Varying a nanobody against a gamma-butyrobetaine hydroxylase-like domain

The target, from a gamma-butyrobetaine hydroxylase-like N-terminal domain-containing protein, has this sequence: MVMEAHVSLTAIERSDEDCILRFADGASFRIGYLSIRKRCQCAKCKPRQANEQRRMEFEEEIERYMLEKPSVEVVGRYAIRLVWPTGCSSGIHSFTHLREIAEELGTGL

The starting binder is a nanobody of 118 residues: QLQLVESGGGLVQAGGSLRLSCTASGSVDTMGWFRQGPGKEREFVASIRWDSGDTYYADSVKGRFTISRDNAKNTLYLQMNSLKSEDTAVYYCAAVTDKNTPFDFQHWGKGTRVTVSS

Backbone model:
């Protein structure tokens, strides 16, 4: 509850292969769409990330995807869903989770 | 082509207030304010979802700035209070017209200058 005030997503600048995520504290990150997809939190994808072995297998499968620029839906006040032109679009990412992904797999700007 | 026309900039003493306005020529999903200070990159200030009224603020302006809109006039406002010299910048009105890209600001005004003096 308190963490929402500190880690709000404020802008997304989408390119063909990656995007820039901007946060309320002024931090910005460039991150690839495949990197975000590898951390999907939906009911089908989350168990596939339960340990390192499963995650590696999941990520190898994701690497075979040809992801295109997604559309974005706001979910409540603190999350978004990325809607991929092809494949699964059921994952919802909280702003806090997006920040964690950006710090892990993105590049600070 | 969506047009965004800002007004309300000017010179103000530290601790003072200004209100910026921006009128959009057509339908928008989200509108917001960005600013660019001397020698700095353009940064996010605040935004508001047009239908829901949900607001988002940069941490640096929370509690001092209030974003609002008037749907009937298709006009965005920014009430800036407790101004600091660090708030000196050109302020840009920005808009999102595609609901499938709610944080992807693609339309920009020409900007209005705010100078905060000591």
């Amino acid at each position: 509850m308190v963490m929402e005030a500190h880690v709000s997503l404020t802008a997304i600048e989408r390119s063909d292969e990656d995007c820039i995520l901007r946060f309320a504290d002024g931090a910005s990150f460039r991150i690839g769409y495949l990197s975000i997809r590898k951390r999907c939190q939906c009911a089908k994808c989350k168990p596939r990330q339960a340990n390192e072995q499963r995650r590696m297998e999941f990520e190898e499968e994701i690497e075979r995807y040809m992801l295109e620029k997604p559309s974005v839906e706001v979910v409540g006040r603190y999350a978004i869903r990325l809607v991929w032109p092809t494949g699964c679009s059921s994952g919802i990412h909280s702003f806090t989770h997006l920040r964690e992904i950006a710090e892990e797999l993105g590049t600070g700007l | 082509q969506l047009q965004l026309v800002e007004s309300g900039g000017g010179l103000v003493q530290a601790g003072g207030s200004l209100r910026l306005s921006c009128t959009a020529s057509g339908s928008v999903d989200t509108m917001g304010w960005f600013r660019q200070g001397p020698g700095k990159e353009r940064e996010f200030v605040a935004s508001i979802r047009w239908d829901s009224g949900d607001t988002y603020y940069a941490d640096s302006v929370k509690g001092r700035f209030t974003i609002s809109r008037d749907n009937a006039k298709n006009t965005l406002y920014l009430q800036m209070n407790s101004l600091k010299s660090e708030d000196t910048a050109v302020y840009y009105c920005a808009a999102v017209t595609d609901k499938n890209t709610p944080f992807d600001f693609q339309h920009w005004g020409k900007g209005t200058r705010v100078t905060v003096s000591s």

The site consists mostly of target strands, around T10 to R14 and V72 to V74, with loop residues such as L9, A24 and D25 alongside. The nanobody reaches it chiefly through residues 100 to 104 of its third binding loop, CDR3, while its F44 rests on target T10 and its D59 meets target A24 and D25. Numbering runs sequentially along each chain and follows no antibody scheme.

Everything said here about structures and binding comes from computed predictions, with nothing measured. Each variant is compared with the parent sequence, meaning the best design up to that point.

1. Is the variant with T101S and F103I an improvement over the starting sequence? Binder T101 lies against target R14, while F103 spreads over target L9, T10, A11, I12, V74, I80 and F95 and shares a backbone hydrogen bond with I12. Yes, the predicted improvement is large, and this becomes the parent sequence. S101 touches target V72 and hydrogen-bonds to its backbone, and I103 keeps L9, T10, V74 and the I12 bond. Elsewhere, binder N100 gains a backbone bond to target V74, and binder F34 and E41 reach target R22 and L109, respectively. Smaller side chains may let the loop settle better against the strands, though neither substitution can be credited alone.

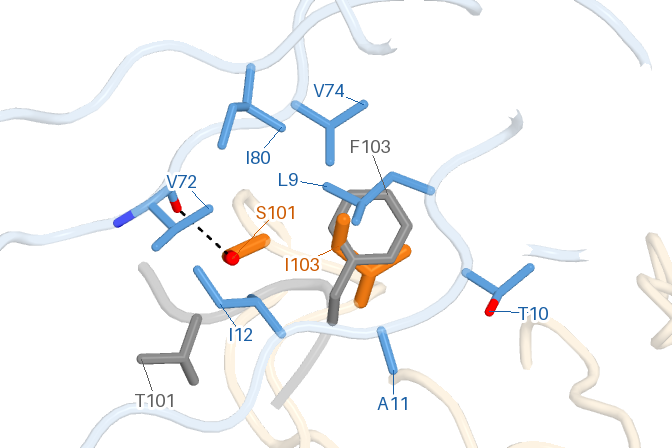
T101S and F103I beside target L9, T10, A11, I12, V72, V74 and I80, with old side chains gray, new ones orange and target residues blue. Here and below, any dashes link polar atoms that lie close in one sampled model; only those that persist from model to model count as bonds in the text.

2. What is the binding outcome of I103L, which moves the branch point of the side chain touching target L9, T10 and V74? The prediction is a reduction, so the parent stays. L103 keeps the backbone bond to target I12 but trades V74 for A11, and binder S101 and D104 no longer nestle against target V72 and I12, respectively. Isoleucine, which branches next to the backbone, probably fits this surface in a way that also seats its neighbors.

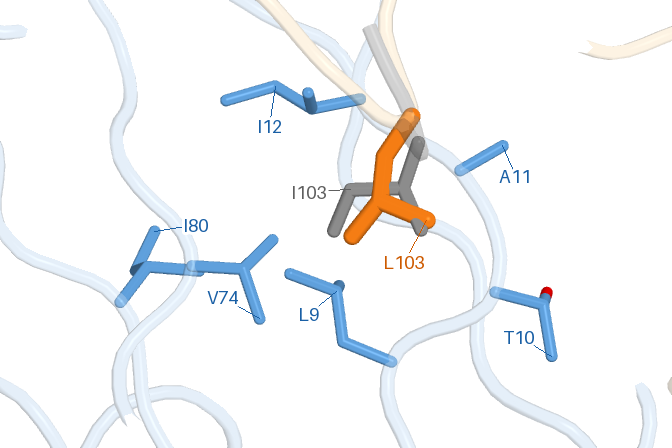
I103L among target L9, T10, A11, I12, V74 and I80.

3. Does F105H damage binding? In the parent, binder F105 rests on target A11 and shares a backbone hydrogen bond with target I12. It does: predicted binding suffers badly. The variant cannot be placed reliably on the target, so there are no new contacts to read. Histidine is smaller and more polar than phenylalanine, and may be a poor cover for the methyl group of A11.

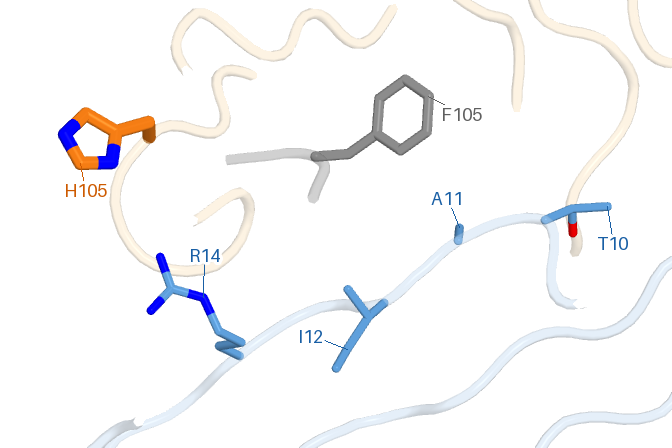
F105H laid onto the parent's pose, with target T10, A11, I12 and R14.

4. How does F105S, which removes the ring lying on target A11 altogether, change binding? It sharply erodes predicted binding, and no dependable complex emerges. Serine has the same backbone groups for bonding to target I12, so the loss suggests that a bulky, nonpolar side chain helps hold that backbone in place.

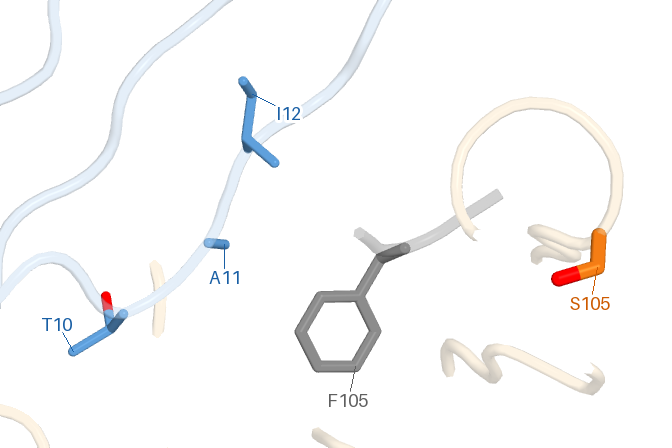
F105S laid onto the parent's pose, with target T10, A11 and I12.

5. Is pairing D51S with I103L likely to improve, impair or maintain binding? Binder D51 has no lasting contact with the target, whereas I103 touches target L9, T10 and V74. The pair is predicted to impair it. S51 also stays clear of the target, L103 touches L9 and A11, and the hydrogen bonds from binder N100 and S101 to target V74 and V72 disappear. Since I103L is unfavorable alone, the leucine is the simplest explanation.

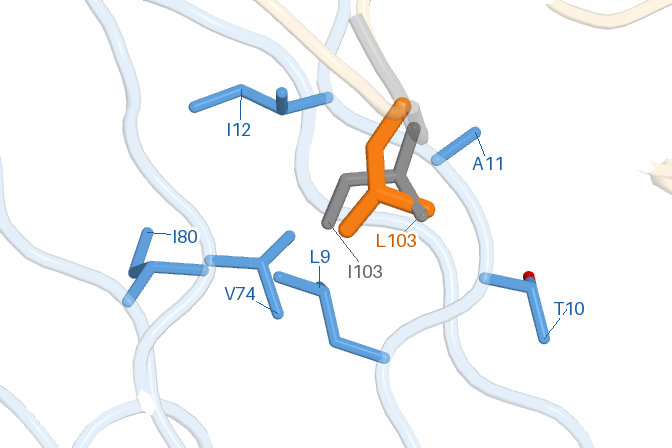
The I103L substitution of this pair, with target L9, T10, A11, I12, V74 and I80.

6. Does combining D104I and F105H improve on the parent? Binder D104 lies against target I12 and R14 and forms a salt bridge with the arginine, while F105 covers target A11. No, it is a large step backward in the prediction, with no trustworthy binding position. F105H does similar harm by itself, so this says little about isoleucine at 104.

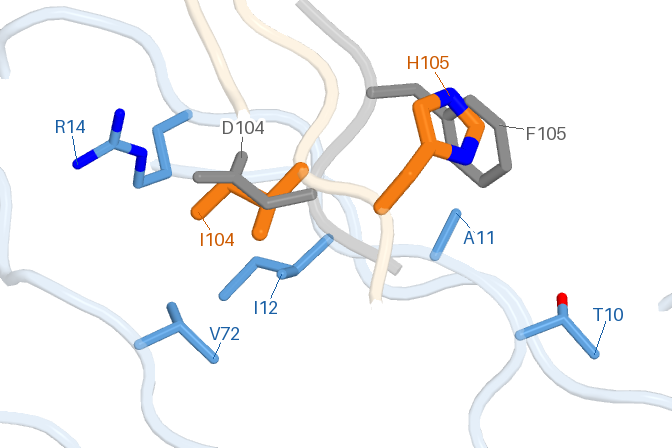
D104I and F105H near target T10, A11, I12, R14 and V72.

7. What comes of I103E, which puts a carboxylate where isoleucine meets target L9, T10 and V74? A steep reduction in predicted binding follows, and the nanobody's placement becomes uncertain. A charged group is costly to strip of water, and this largely nonpolar patch probably offers nothing in return.

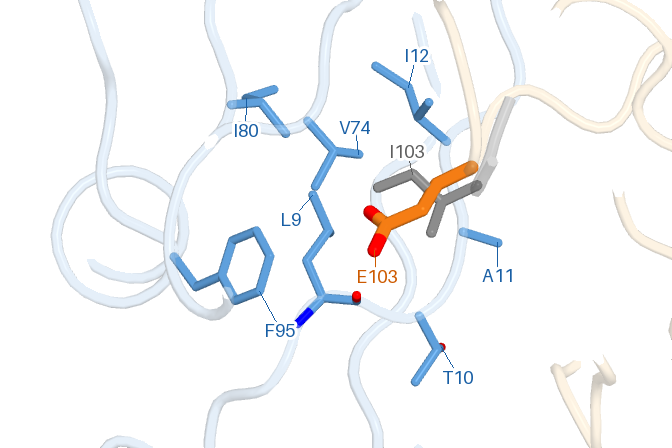
I103E laid onto the parent's pose, with target L9, T10, A11, I12, V74, I80 and F95.

8. Does N100Y harm binding, given that binder N100 meets target V74 through a hydrogen bond between their backbones? It doesn't: predicted binding is about the same, and the parent is kept. Y100 makes the same bond, its ring finds no steady partner, and binder I103 adds contact with target I12. A position that works through its backbone can plausibly accept quite different side chains.

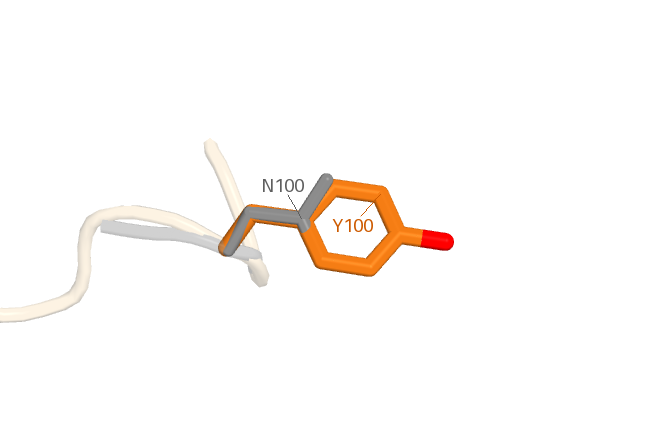
N100Y, with no target residue near enough to be drawn.

9. What do I103M and D104I do to binding? They replace the isoleucine on target L9, T10 and V74 and the aspartate paired with target R14. Together they severely erode predicted binding, and the nanobody shifts position. M103 only grazes L9 and T10 and loses the backbone bond to I12, while I104 lands on target L9, A11 and F95. Binder R42 and P102 pick up contacts, but F34 and F44 lose their hold on target A11, R22 and T10. The new isoleucine may compete for the patch that residue 103 occupied, pulling the loop out of register, although the two effects cannot be separated.

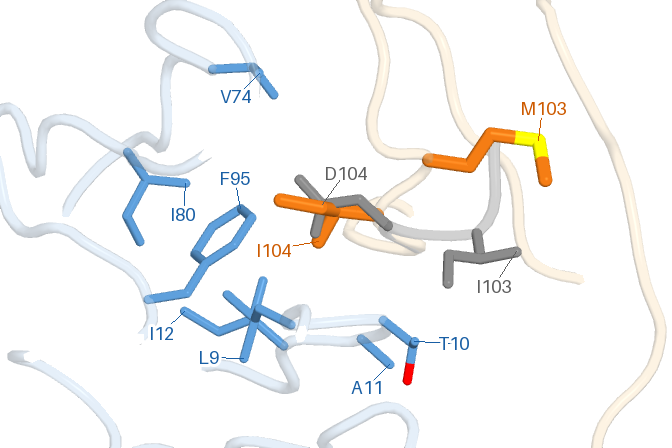
I103M and D104I, with the parent laid onto the new pose, beside target L9, T10, A11, I12, V74, I80 and F95.

10. Should S101L improve, impair or maintain binding? Binder S101 sits against target V72 and hydrogen-bonds to its backbone. The substitution is expected to impair binding. L101 still touches V72, but the hydrogen bond is gone, and target I12 gains contact with binder I103 while losing it with D104. Leucine has no hydroxyl, and its added bulk apparently does not make up for the missing bond.

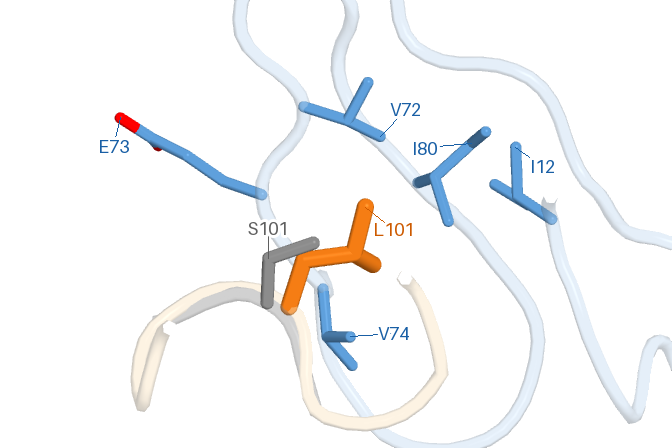
S101L beside target I12, V72, E73, V74 and I80.

11. Is the variant with N100E and F105M better than the parent, where N100 bonds to the backbone of target V74 and F105 lies on target A11? No, it is a major predicted setback, and the complex cannot be modelled with confidence. Position 100 tolerates tyrosine while 105 fares poorly with histidine or serine, so suspicion falls on the lost phenyl ring. The new negative charge could also contribute.

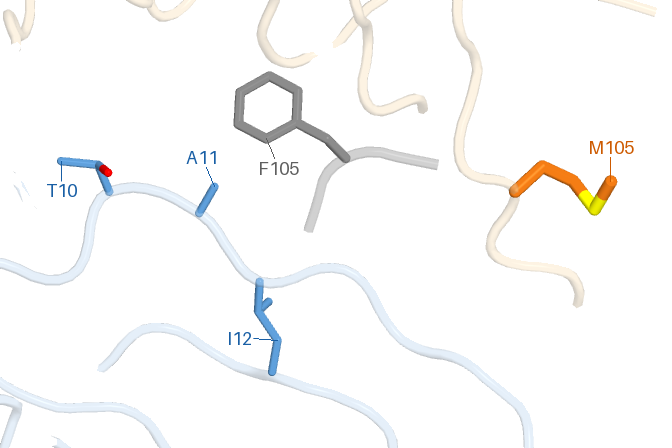
F105M laid onto the parent's pose, with target T10, A11 and I12.

12. What is the outcome of P102L with I103F, which restores the original phenylalanine? Binder P102 leans on target V74, and I103 touches target L9, T10 and V74. Computed binding is reduced. L102 keeps V74, and F103 regains its broad reach, out to target I80 and F95, so the contacts do not explain the drop. Losing proline may loosen the loop, or the large ring may fit less comfortably despite touching more.

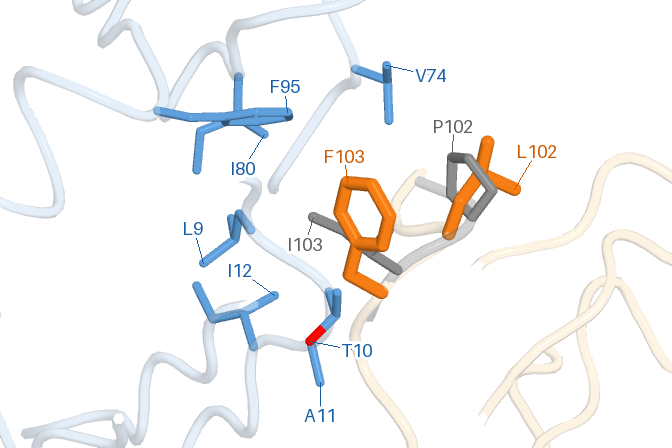
P102L and I103F with target L9, T10, A11, I12, V74, I80 and F95.

13. Does D104Y damage binding when it puts an aromatic ring in place of the aspartate beside target I12 and R14? It does: predicted binding suffers greatly, and no reliable arrangement of the two proteins appears. Tyrosine removes the charge and adds considerable bulk, and this variant alone cannot say which matters.

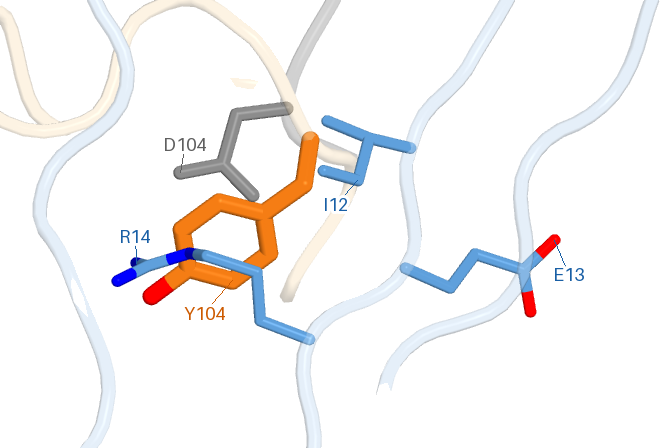
D104Y laid onto the parent's pose, with target I12, E13 and R14.

14. How do S101K and P102T change binding? Binder S101 hydrogen-bonds to target V72, and P102 rests on target V74. The pair erodes predicted binding heavily, leaving no credible complex to inspect. Lysine may be too long to mimic serine's bond, and threonine lacks the ring that restrains proline's backbone. Either or both could be responsible.

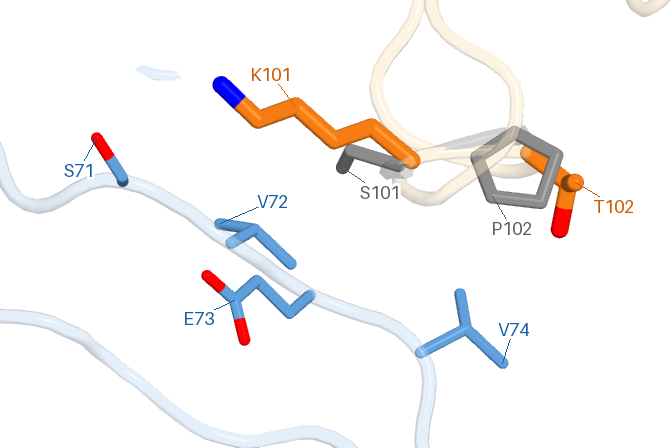
S101K and P102T along target S71, V72, E73 and V74.

15. Is D104Q likely to improve, impair or maintain binding? It exchanges the aspartate that forms a salt bridge with target R14 for a longer, neutral amide. The prediction is a severe impairment, again without a well-defined binding position. Polarity alone does not seem to satisfy this position, and the extra length may crowd target I12 and R14.

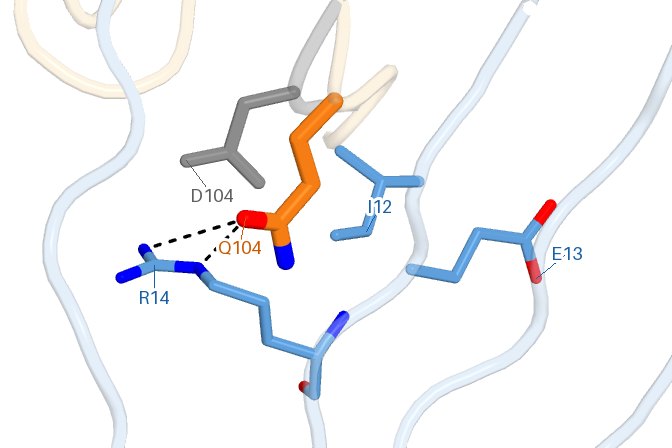
D104Q next to target I12, E13 and R14.

16. Is D104A an improvement over the parent? It trims the same aspartate, which touches target I12 and pairs with R14, to a methyl group. Yes, it is a predicted improvement, and it becomes the parent sequence. A104 still touches R14, and binder D98 now supplies the salt bridge. Binder D59 regains contact with target A24, I103 gains target V72 and gives up T10, and N100 loses its bond to target V74. Set against tyrosine and glutamine, this suggests that small size matters more than charge at 104, at least when another acid can reach R14.

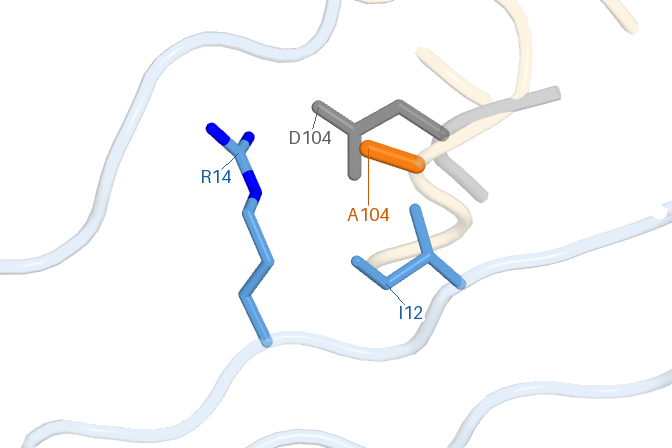
D104A next to target I12 and R14.

The best design overall carries T101S, F103I and D104A. It ranks far above the start in predicted binding, and its interface is modelled with confidence. Its sequence is: QLQLVESGGGLVQAGGSLRLSCTASGSVDTMGWFRQGPGKEREFVASIRWDSGDTYYADSVKGRFTISRDNAKNTLYLQMNSLKSEDTAVYYCAAVTDKNSPIAFQHWGKGTRVTVSS

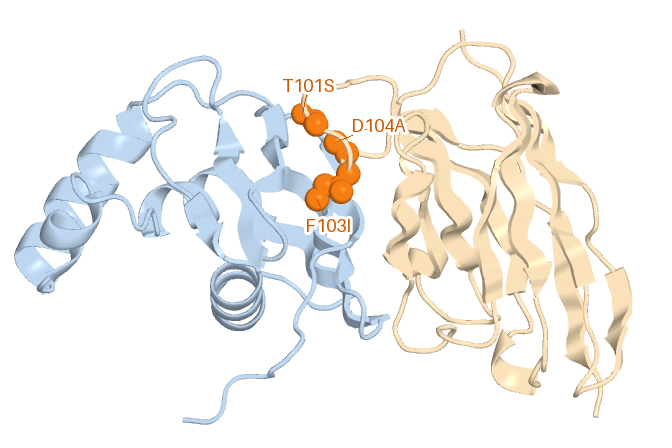
The whole final complex, with the target pale blue, the binder pale orange and the side chains changed by T101S, F103I and D104A as orange spheres.

For this target, the predictions favor a loop that lies along the strands and hydrogen-bonds to their backbone, with binder 103 and 105 engaging target I12 and binder 101 engaging target V72. They prefer a small hydroxyl side chain at 101, a nonpolar isoleucine at 103 against target L9, I12, V72 and V74, a small residue at 104, and phenylalanine at 105 over target A11. Proline at 102 is a sensible one to keep, although it is never changed alone, while position 100 has room for tyrosine. Around this core, the modelled interface pairs binder D98 with target R14 and binder R42 with target E13, with support from binder F34, E41, F44, D59 and W108.

The predictions argue against leucine at 101, leucine or a negative charge at 103, side chains larger than aspartate at 104, and giving up the phenyl ring at 105. Side chains that let the loop's backbone sit well appear to count for more than those that simply touch more of the target.